The target was a bacterial YjzC family protein.

Target sequence: MPVFQKEKTMASKPVFRPGQEAPRSGQWEQIGPRGGRTGNERTVTRGEPLPPTPRPGMGYILVDPTKHGGRSK

Starting nanobody binder, numbered sequentially like the target: QVQLVESGGGSVQAGGSLRLSCAASGNTSRINIVGWFRQAPGKEREGVAALDTILGDTYYADSVKGRFTVSLDNAKNTVYLQMNSLKPEDTALYYCAAVDNPDAEVSADPSAYDYWGQGTQVTVSA

Predicted structure:
Amino acid sequence: MPVFQKEKTMASKPVFRPGQEAPRSGQWEQIGPRGGRTGNERTVTRGEPLPPTPRPGMGYILVDPTKHGGRSK
Amino acid sequence: QVQLVESGGGSVQAGGSLRLSCAASGNTSRINIVGWFRQAPGKEREGVAALDTILGDTYYADSVKGRFTVSLDNAKNTVYLQMNSLKPEDTALYYCAAVDNPDAEVSADPSAYDYWGQGTQVTVSA
């Protein structure tokens, strides 16, 4: 049975914008307009709009997804 | 619901490179996991690589690790498979696939995937 091995760092994390519905629950970190990490995290539930940011051009990346009980086990 | 269309296949000599594309359309809001699979004649379909499109985590089979890279262009709803250092044993029909479950975890098992493209042929000659 073939299995996948996870790579640590291949693609830049996808960036989402304030007002977009969060596609997954978890800790979402605010990202500066040029992609800089801020360390400021917000807890957002799937389907909830990502909160407004302090400055225009900022976004969010998912840093700590909430584990879900829908796993195959 | 979701349509997946692969492109970028072709013939190349060993050591060459190709980039495959998987364009997604339709209701893609539930699609968090995209996988690449391949099937050579007389063999079972096998997992090659996968991407969690929200976290950006990438996954590879041992046989392609270090040679293949998966990436995402969110603006185009397109996932890419960059294939470098190609070998004759990479010859196969390549498929992209997606899971219709926003909470799905990555799997190399083809039975976990709900949507499939028609495939694009990659032929690597010695």

Every structure and every effect on binding described here was computed, not measured.

## Mutant 1: Thr58His and Tyr59Gln

With Thr58His and Tyr59Gln, the binder's predicted affinity fell sharply. In the starting CDR2 loop, Thr58 made a backbone-to-backbone hydrogen bond with target Glu7, and Tyr59 lay against target Phe4, Gln5 and Lys6. The mutant could not be placed reliably. Losing the broad aromatic face may have hurt, but the two swaps were not separated.

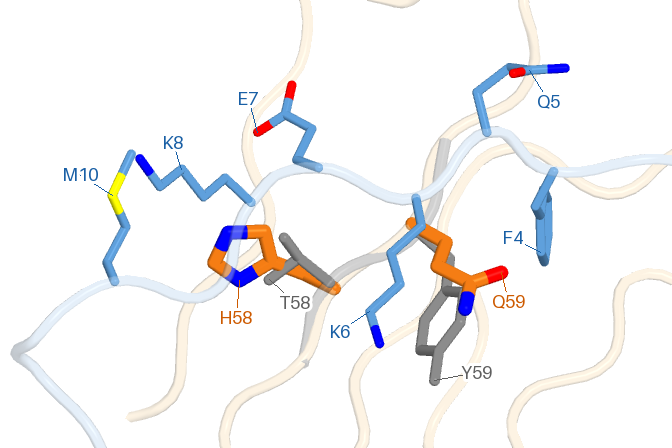
Thr58His and Tyr59Gln near target Phe4, Gln5, Lys6 and Glu7, with old side chains gray, new ones orange and target residues blue. Throughout, dashed lines are the polar contacts of just the one model drawn; the description keeps to bonds found in a majority of the models.

## Mutant 2: Thr53Val

As for Thr53Val, the binder was predicted to bind about as well as before. Valine keeps threonine's shape but replaces its hydroxyl with a methyl, and at this CDR2 position both only grazed target Pro14. The swap was not kept.

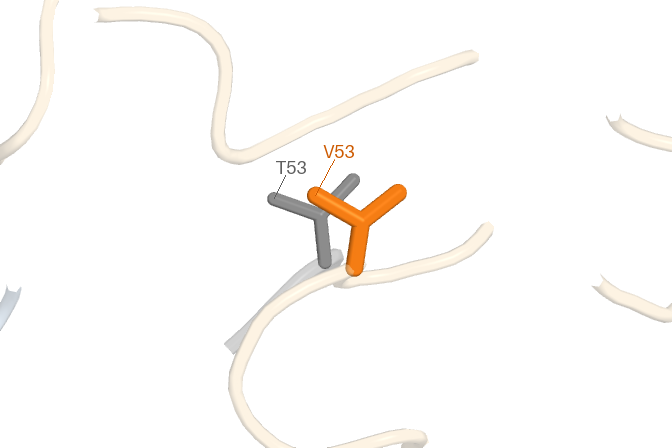
Thr53Val, with no target residue near enough to be drawn.

## Mutant 3: Tyr59Asp and Tyr113Val

With Tyr59Asp and Tyr113Val in place, the binder plausibly bound far worse, according to the prediction. No dependable pose emerged. Binder Tyr59 had covered target Phe4, Gln5 and Lys6, whereas Tyr113 in CDR3 had only brushed that phenylalanine. A short, charged aspartate is a poor substitute for a packing ring, although either swap could have contributed.

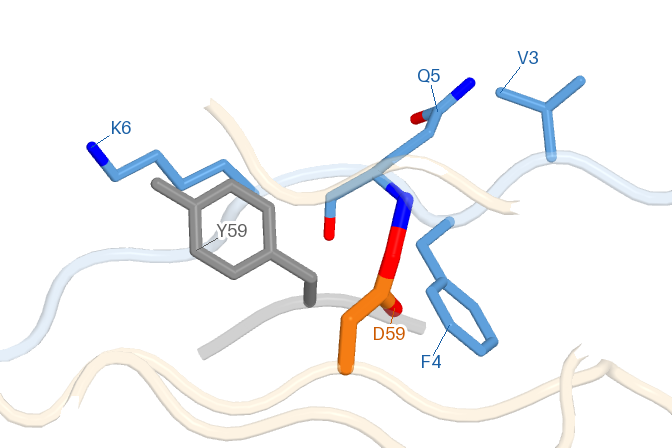
Tyr59Asp beside target Val3, Phe4, Gln5 and Lys6.

## Mutant 4: Asp109Lys and Ala112Ser

The Asp109Lys and Ala112Ser mutant seemingly matched the running best in computed affinity. Neither CDR3 position held a lasting contact with the target before or after, which may explain why even a charge reversal mattered so little. Neither swap was retained.

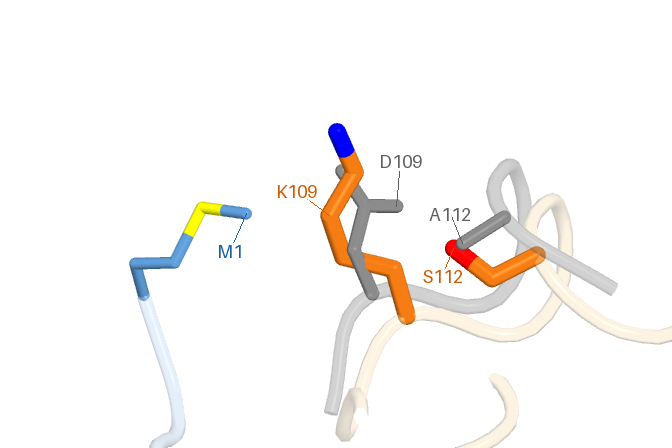
Asp109Lys and Ala112Ser, shown with target Met1.

## Mutant 5: Ile54Leu

With Ile54Leu, modelled affinity dropped. Ile54 in CDR2 had nestled among target Phe16, Pro23, Arg24 and Leu62, while the mutant's placement was uncertain. Leucine is the same size and similarly hydrophobic, but it branches one carbon farther from the backbone, so this patch appeared sensitive to shape.

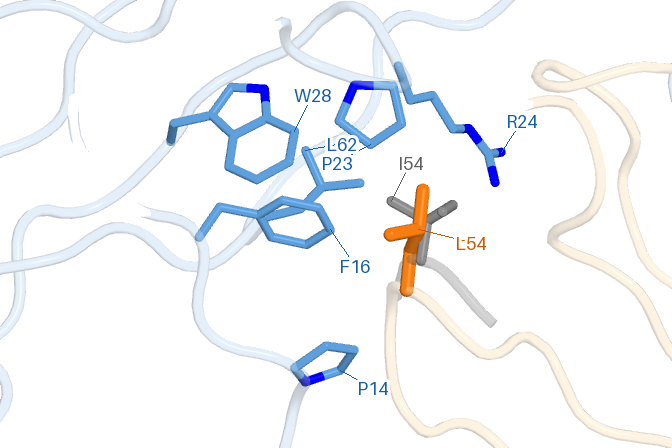
Ile54Leu among target Phe16, Pro23, Arg24, Trp28 and Leu62.

## Mutant 6: Ala108Leu

As for Ala108Leu, the binder ended up with much weaker predicted binding. Ala108 in CDR3 had rested against target Val3 and Phe4, and no convincing complex was found with leucine. Where a lone methyl group already reaches the target, there is probably little room for a longer side chain.

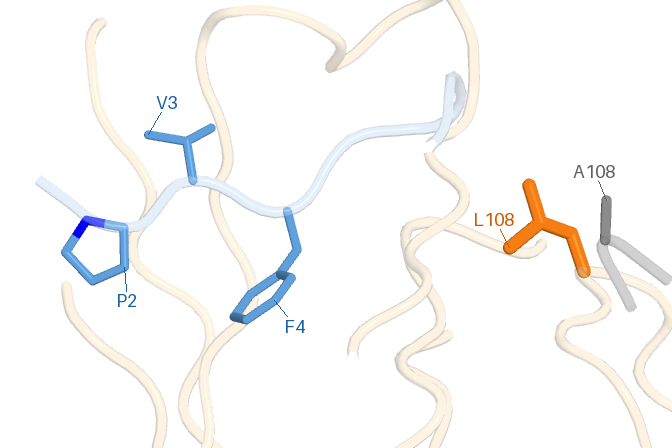
Ala108Leu next to target Pro2, Val3 and Phe4.

## Mutant 7: Tyr59Leu and Asp103Glu

Carrying Tyr59Leu and Asp103Glu, the binder was expected to hold the target far less well. Asp103 in CDR3 had formed a salt bridge with target Arg46 and touched target His68. Glutamate kept that charge on a longer arm, while leucine removed the flat ring beside target Phe4. Without a trustworthy pose or single swaps, the loss could not be apportioned.

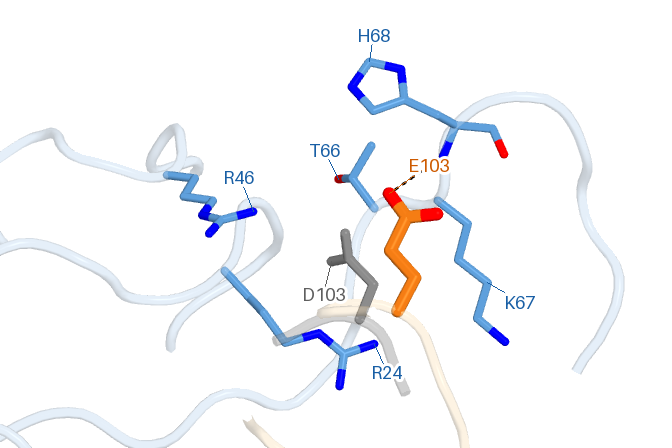
Asp103Glu with target Arg24, Arg46 and His68.

## Mutant 8: Val106Trp

The Val106Trp mutant's predicted affinity appeared far lower than that of the running best. Val106 in CDR3 had been one of several binder residues gathered around target Phe4. Tryptophan's bulky double ring may have crowded that cluster, though there was no reliable structure to show it.

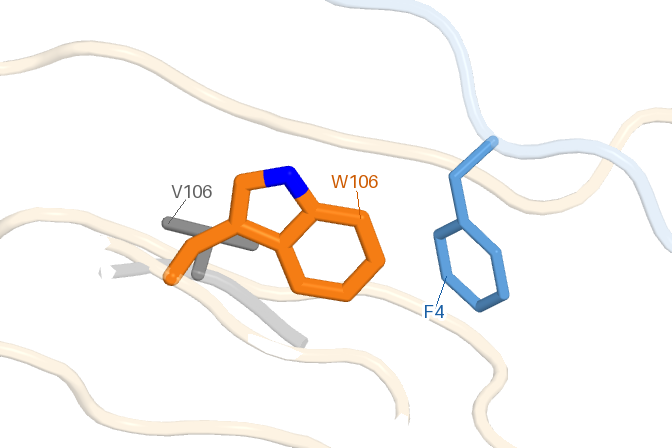
Val106Trp beside target Phe4.

## Mutant 9: Leu55Trp and Tyr59Phe

With Leu55Trp and Tyr59Phe, computed affinity declined. Leu55 in CDR2 had leaned on target Leu62 and Pro65, and its backbone had hydrogen-bonded to target Lys13. One swap added bulk there, and the other removed the hydroxyl from binder Tyr59. The new contacts were unresolved, so either could have been responsible.

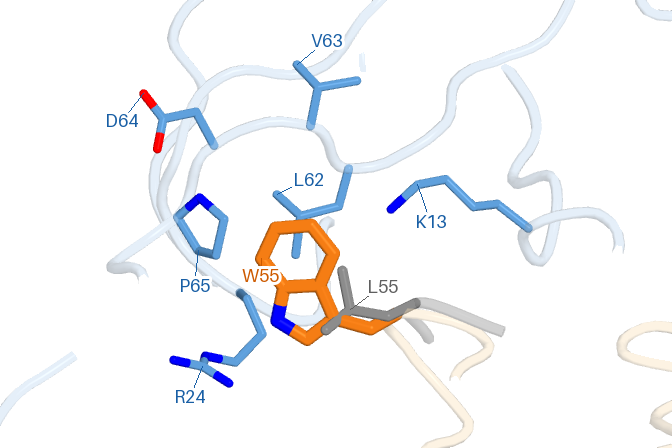
Leu55Trp near target Lys13, Leu62 and Pro65.

## Mutant 10: Tyr113Trp

As for Tyr113Trp, the binder ended up binding worse in the prediction. This CDR3 tyrosine had only skimmed target Phe4, and the mutant settled into no clear pose. So faint a contact did not by itself explain the loss.

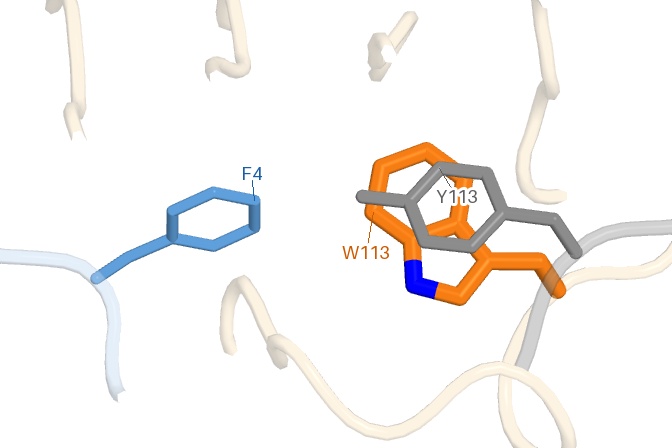
Tyr113Trp with target Phe4.

## Mutant 11: Ile54Asn and Ala108Leu

With Ile54Asn and Ala108Leu in place, binding was plausibly far weaker, as modelled. The binder could not be positioned with confidence. Asparagine put a polar amide where isoleucine had met a largely hydrophobic target patch, but Ala108Leu had already been very damaging alone, so asparagine's own cost remained unknown.

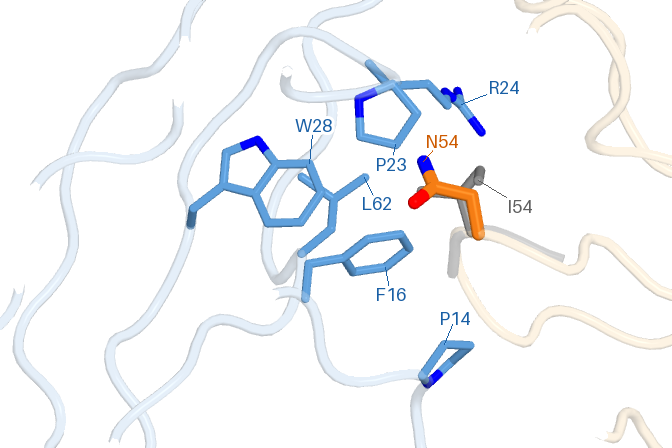
Ile54Asn, laid onto the earlier design's pose, among target Phe16, Pro23, Arg24, Trp28 and Leu62.

## Mutant 12: Ile54Val

Seemingly, the Ile54Val mutant had higher predicted affinity than the running best, until then the starting design. Valine kept contact with target Pro23, Arg24 and Leu62 and traded Phe16 for Trp28. Like isoleucine and unlike leucine, it branches at the beta carbon, suggesting that the patch suited this shape in a smaller size.

Elsewhere, Asn32 in CDR1 gained hydrogen bonds to target Arg24 and the backbone of target Pro23, while binder Arg30 came near the similarly positive target Arg46. Binder Leu55 lost its hydrogen bond to target Lys13, and binder Asp103 its salt bridge to target Arg46. Ile54Val was carried forward.

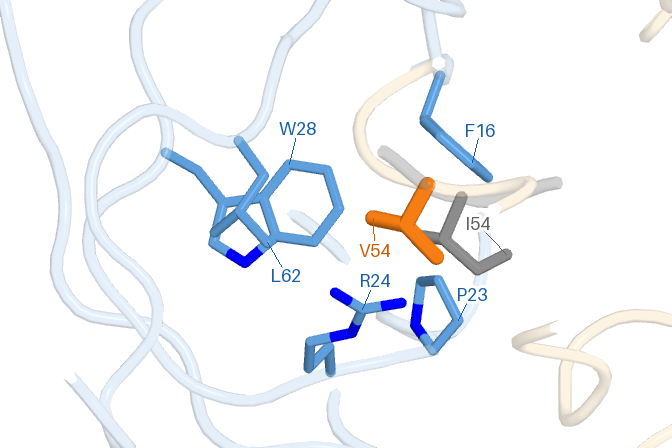
Ile54Val among target Phe16, Pro23, Arg24, Trp28 and Leu62.

## Mutant 13: Arg30Glu and Val54Trp

With Arg30Glu and Val54Trp, expected affinity fell steeply. Glutamate could in principle have turned repulsion from target Arg46 into attraction, but tryptophan probably overfilled valine's place against target Pro23, Arg24, Trp28 and Leu62. No credible pose confirmed this, and glutamate was not tested alone.

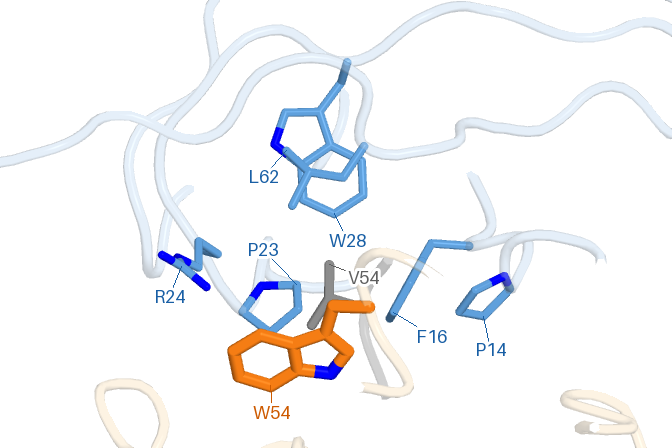
Val54Trp with target Phe16, Pro23, Arg24, Trp28 and Leu62.

## Mutant 14: Arg30Ile and Asn32Gln

As for Arg30Ile and Asn32Gln, the binder came out with better predicted binding. In CDR1, neutral Ile30 only lightly touched target Arg46, where two positive charges had been close together. Gln32 preserved the hydrogen bonds to target Arg24 and the Pro23 backbone, though not asparagine's packing against that proline. Relief of repulsion was a reasonable explanation, but neither swap was isolated. Both joined the running best.

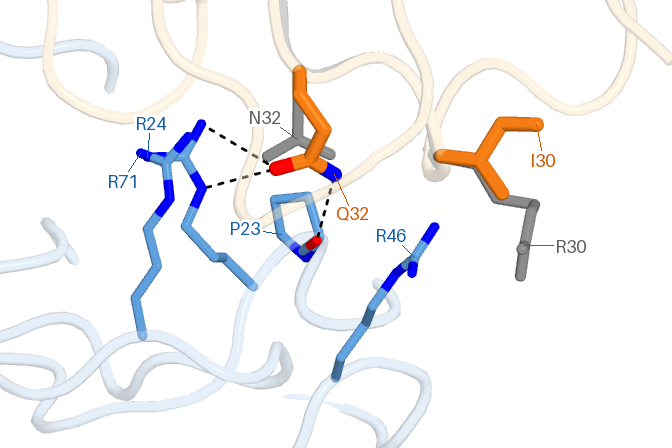
Arg30Ile and Asn32Gln near target Pro23, Arg24 and Arg46.

## Mutant 15: Ala50Tyr and Thr58Asp

With Ala50Tyr and Thr58Asp in CDR2, the binder plausibly bound much worse, judging by the prediction. Tyr50 still met target Phe4, as alanine had. Asp58, however, only grazed target Glu7 and Thr9, whereas threonine had hydrogen-bonded to the backbones of target Glu7 and Lys8. Binder Tyr60 also lost its backbone pairing with target Gln5. Added bulk, added charge or both may have pushed this stretch of target out of alignment.

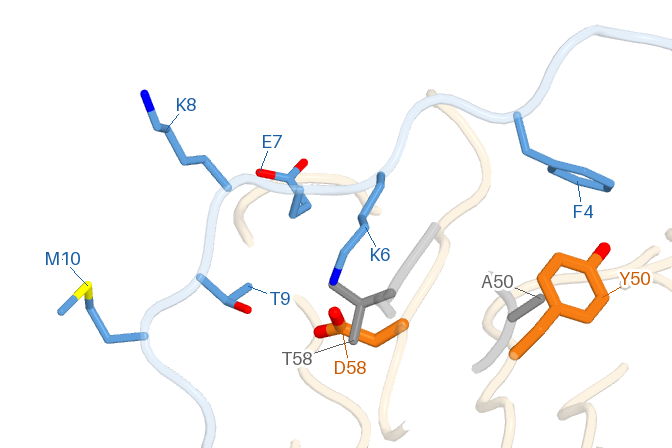
Ala50Tyr and Thr58Asp along target Phe4, Glu7, Lys8 and Thr9.

## Mutant 16: Asp103Lys and Asp109Met

The Asp103Lys and Asp109Met mutant appeared to exceed the running best in computed affinity. Binder Asp103 had touched target His68 and hydrogen-bonded to its backbone, yet lysine found no stable partner. Binder position 109 again had none, and binder Lys65 lost its contact with target Glu7. The contacts did not explain the gain. Both CDR3 swaps were kept.

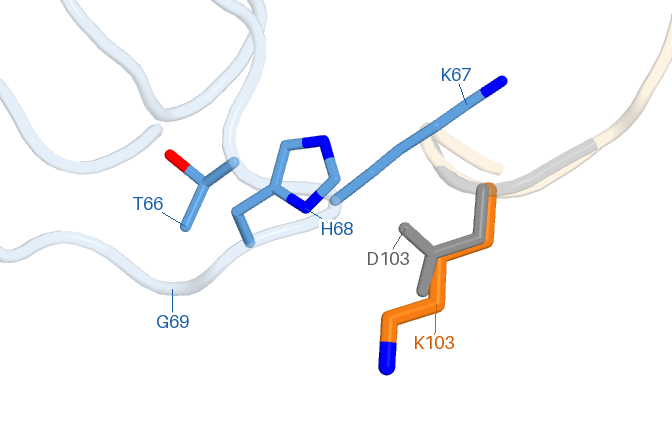
Asp103Lys near target Thr66, Lys67, His68 and Gly69.

## Mutant 17: Asp52Ala and Thr53Ile

With Asp52Ala and Thr53Ile, predicted affinity dropped a long way. The resulting pose was unreliable. In CDR2, Asp52 had formed a salt bridge with target Arg24, while Thr53 had scarcely reached target Pro14 and Phe16 and had earlier tolerated valine. Losing the carboxylate was the likelier cause, though unproven.

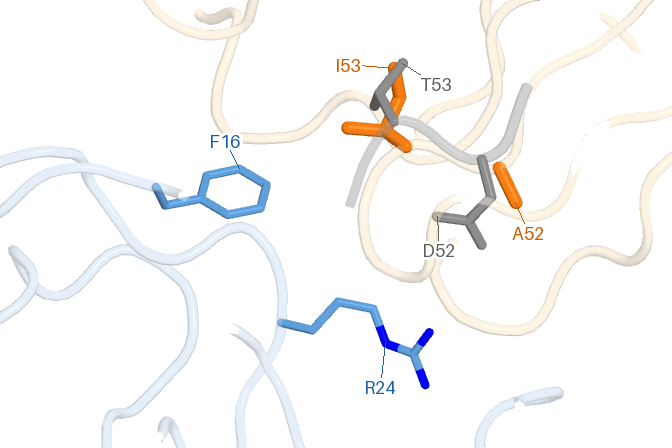
Asp52Ala and Thr53Ile with target Phe16 and Arg24.

## Mutant 18: Gly56Tyr and Tyr59Phe

As for Gly56Tyr and Tyr59Phe, the binder ended up with far poorer modelled binding. Locally, Tyr56 pressed against target Pro14, which glycine had hardly touched, and Phe59 kept target Phe4 and Lys6 while adding Gln5. Elsewhere, however, binder Val54 parted from target Trp28, binder Leu72 from target Pro14, and binder Asn74 lost a hydrogen bond to the backbone of target Val15. Replacing a flexible glycine may have shifted CDR2, although Tyr59Phe could not be cleared. Neither swap was kept.

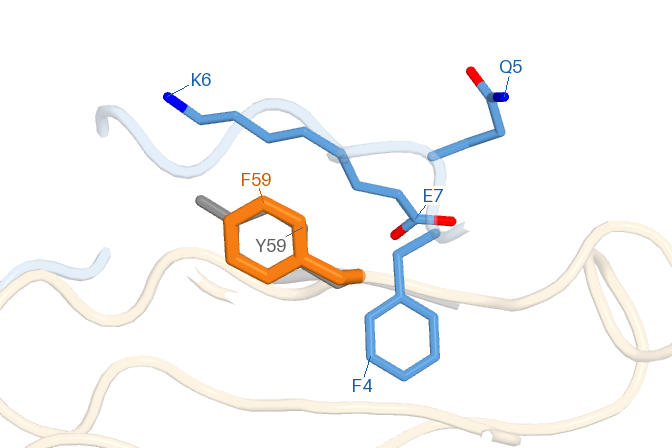
Tyr59Phe beside target Phe4, Gln5, Lys6 and Glu7.

## What the predictions favored

The overall best was mutant 16, which carried Arg30Ile, Asn32Gln, Ile54Val, Asp103Lys and Asp109Met. Its interface was modelled with confidence, and it was predicted to bind far better than the starting design.

Final sequence: QVQLVESGGGSVQAGGSLRLSCAASGNTSIIQIVGWFRQAPGKEREGVAALDTVLGDTYYADSVKGRFTVSLDNAKNTVYLQMNSLKPEDTALYYCAAVDNPKAEVSAMPSAYDYWGQGTQVTVSA

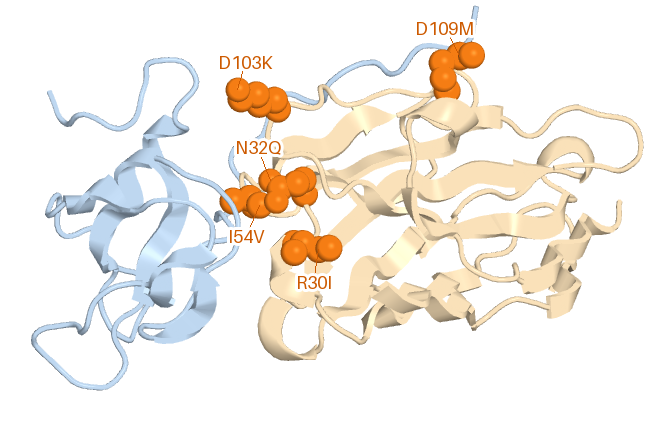
The whole final complex, with the target pale blue, the binder pale orange and side chains that differ from the start as orange spheres.

The predictions favored a close fit along the target's N-terminal segment. Binder Ala50, Val106 and Ala108 offered small nonpolar side chains to target Phe4, with Tyr59 alongside. Binder Thr58 and Tyr60 paired with the target backbone at Glu7 and Gln5, and binder Asp57 formed a salt bridge with target Lys6.

Around target Pro23, Arg24, Trp28 and Leu62, they favored a compact, beta-branched valine at binder position 54, flanked by hydrophobic Leu55. The binder's acidic Asp52 and the amide of Gln32 engaged target Arg24. Near target Arg46, the best binder had uncharged Ile30 and Pro102, while its framework residues Leu72 and Asn74 held target Pro14 through Phe16.

The clearest things to avoid in the binder were extra bulk at 106 and 108, leucine at 54 and tryptophan at 113. Paired swaps also argued, less directly, against replacing Tyr59, Thr58 or Asp52, against enlarging positions 50, 54, 55 or 56, and against a positive charge at 30, beside target Arg46.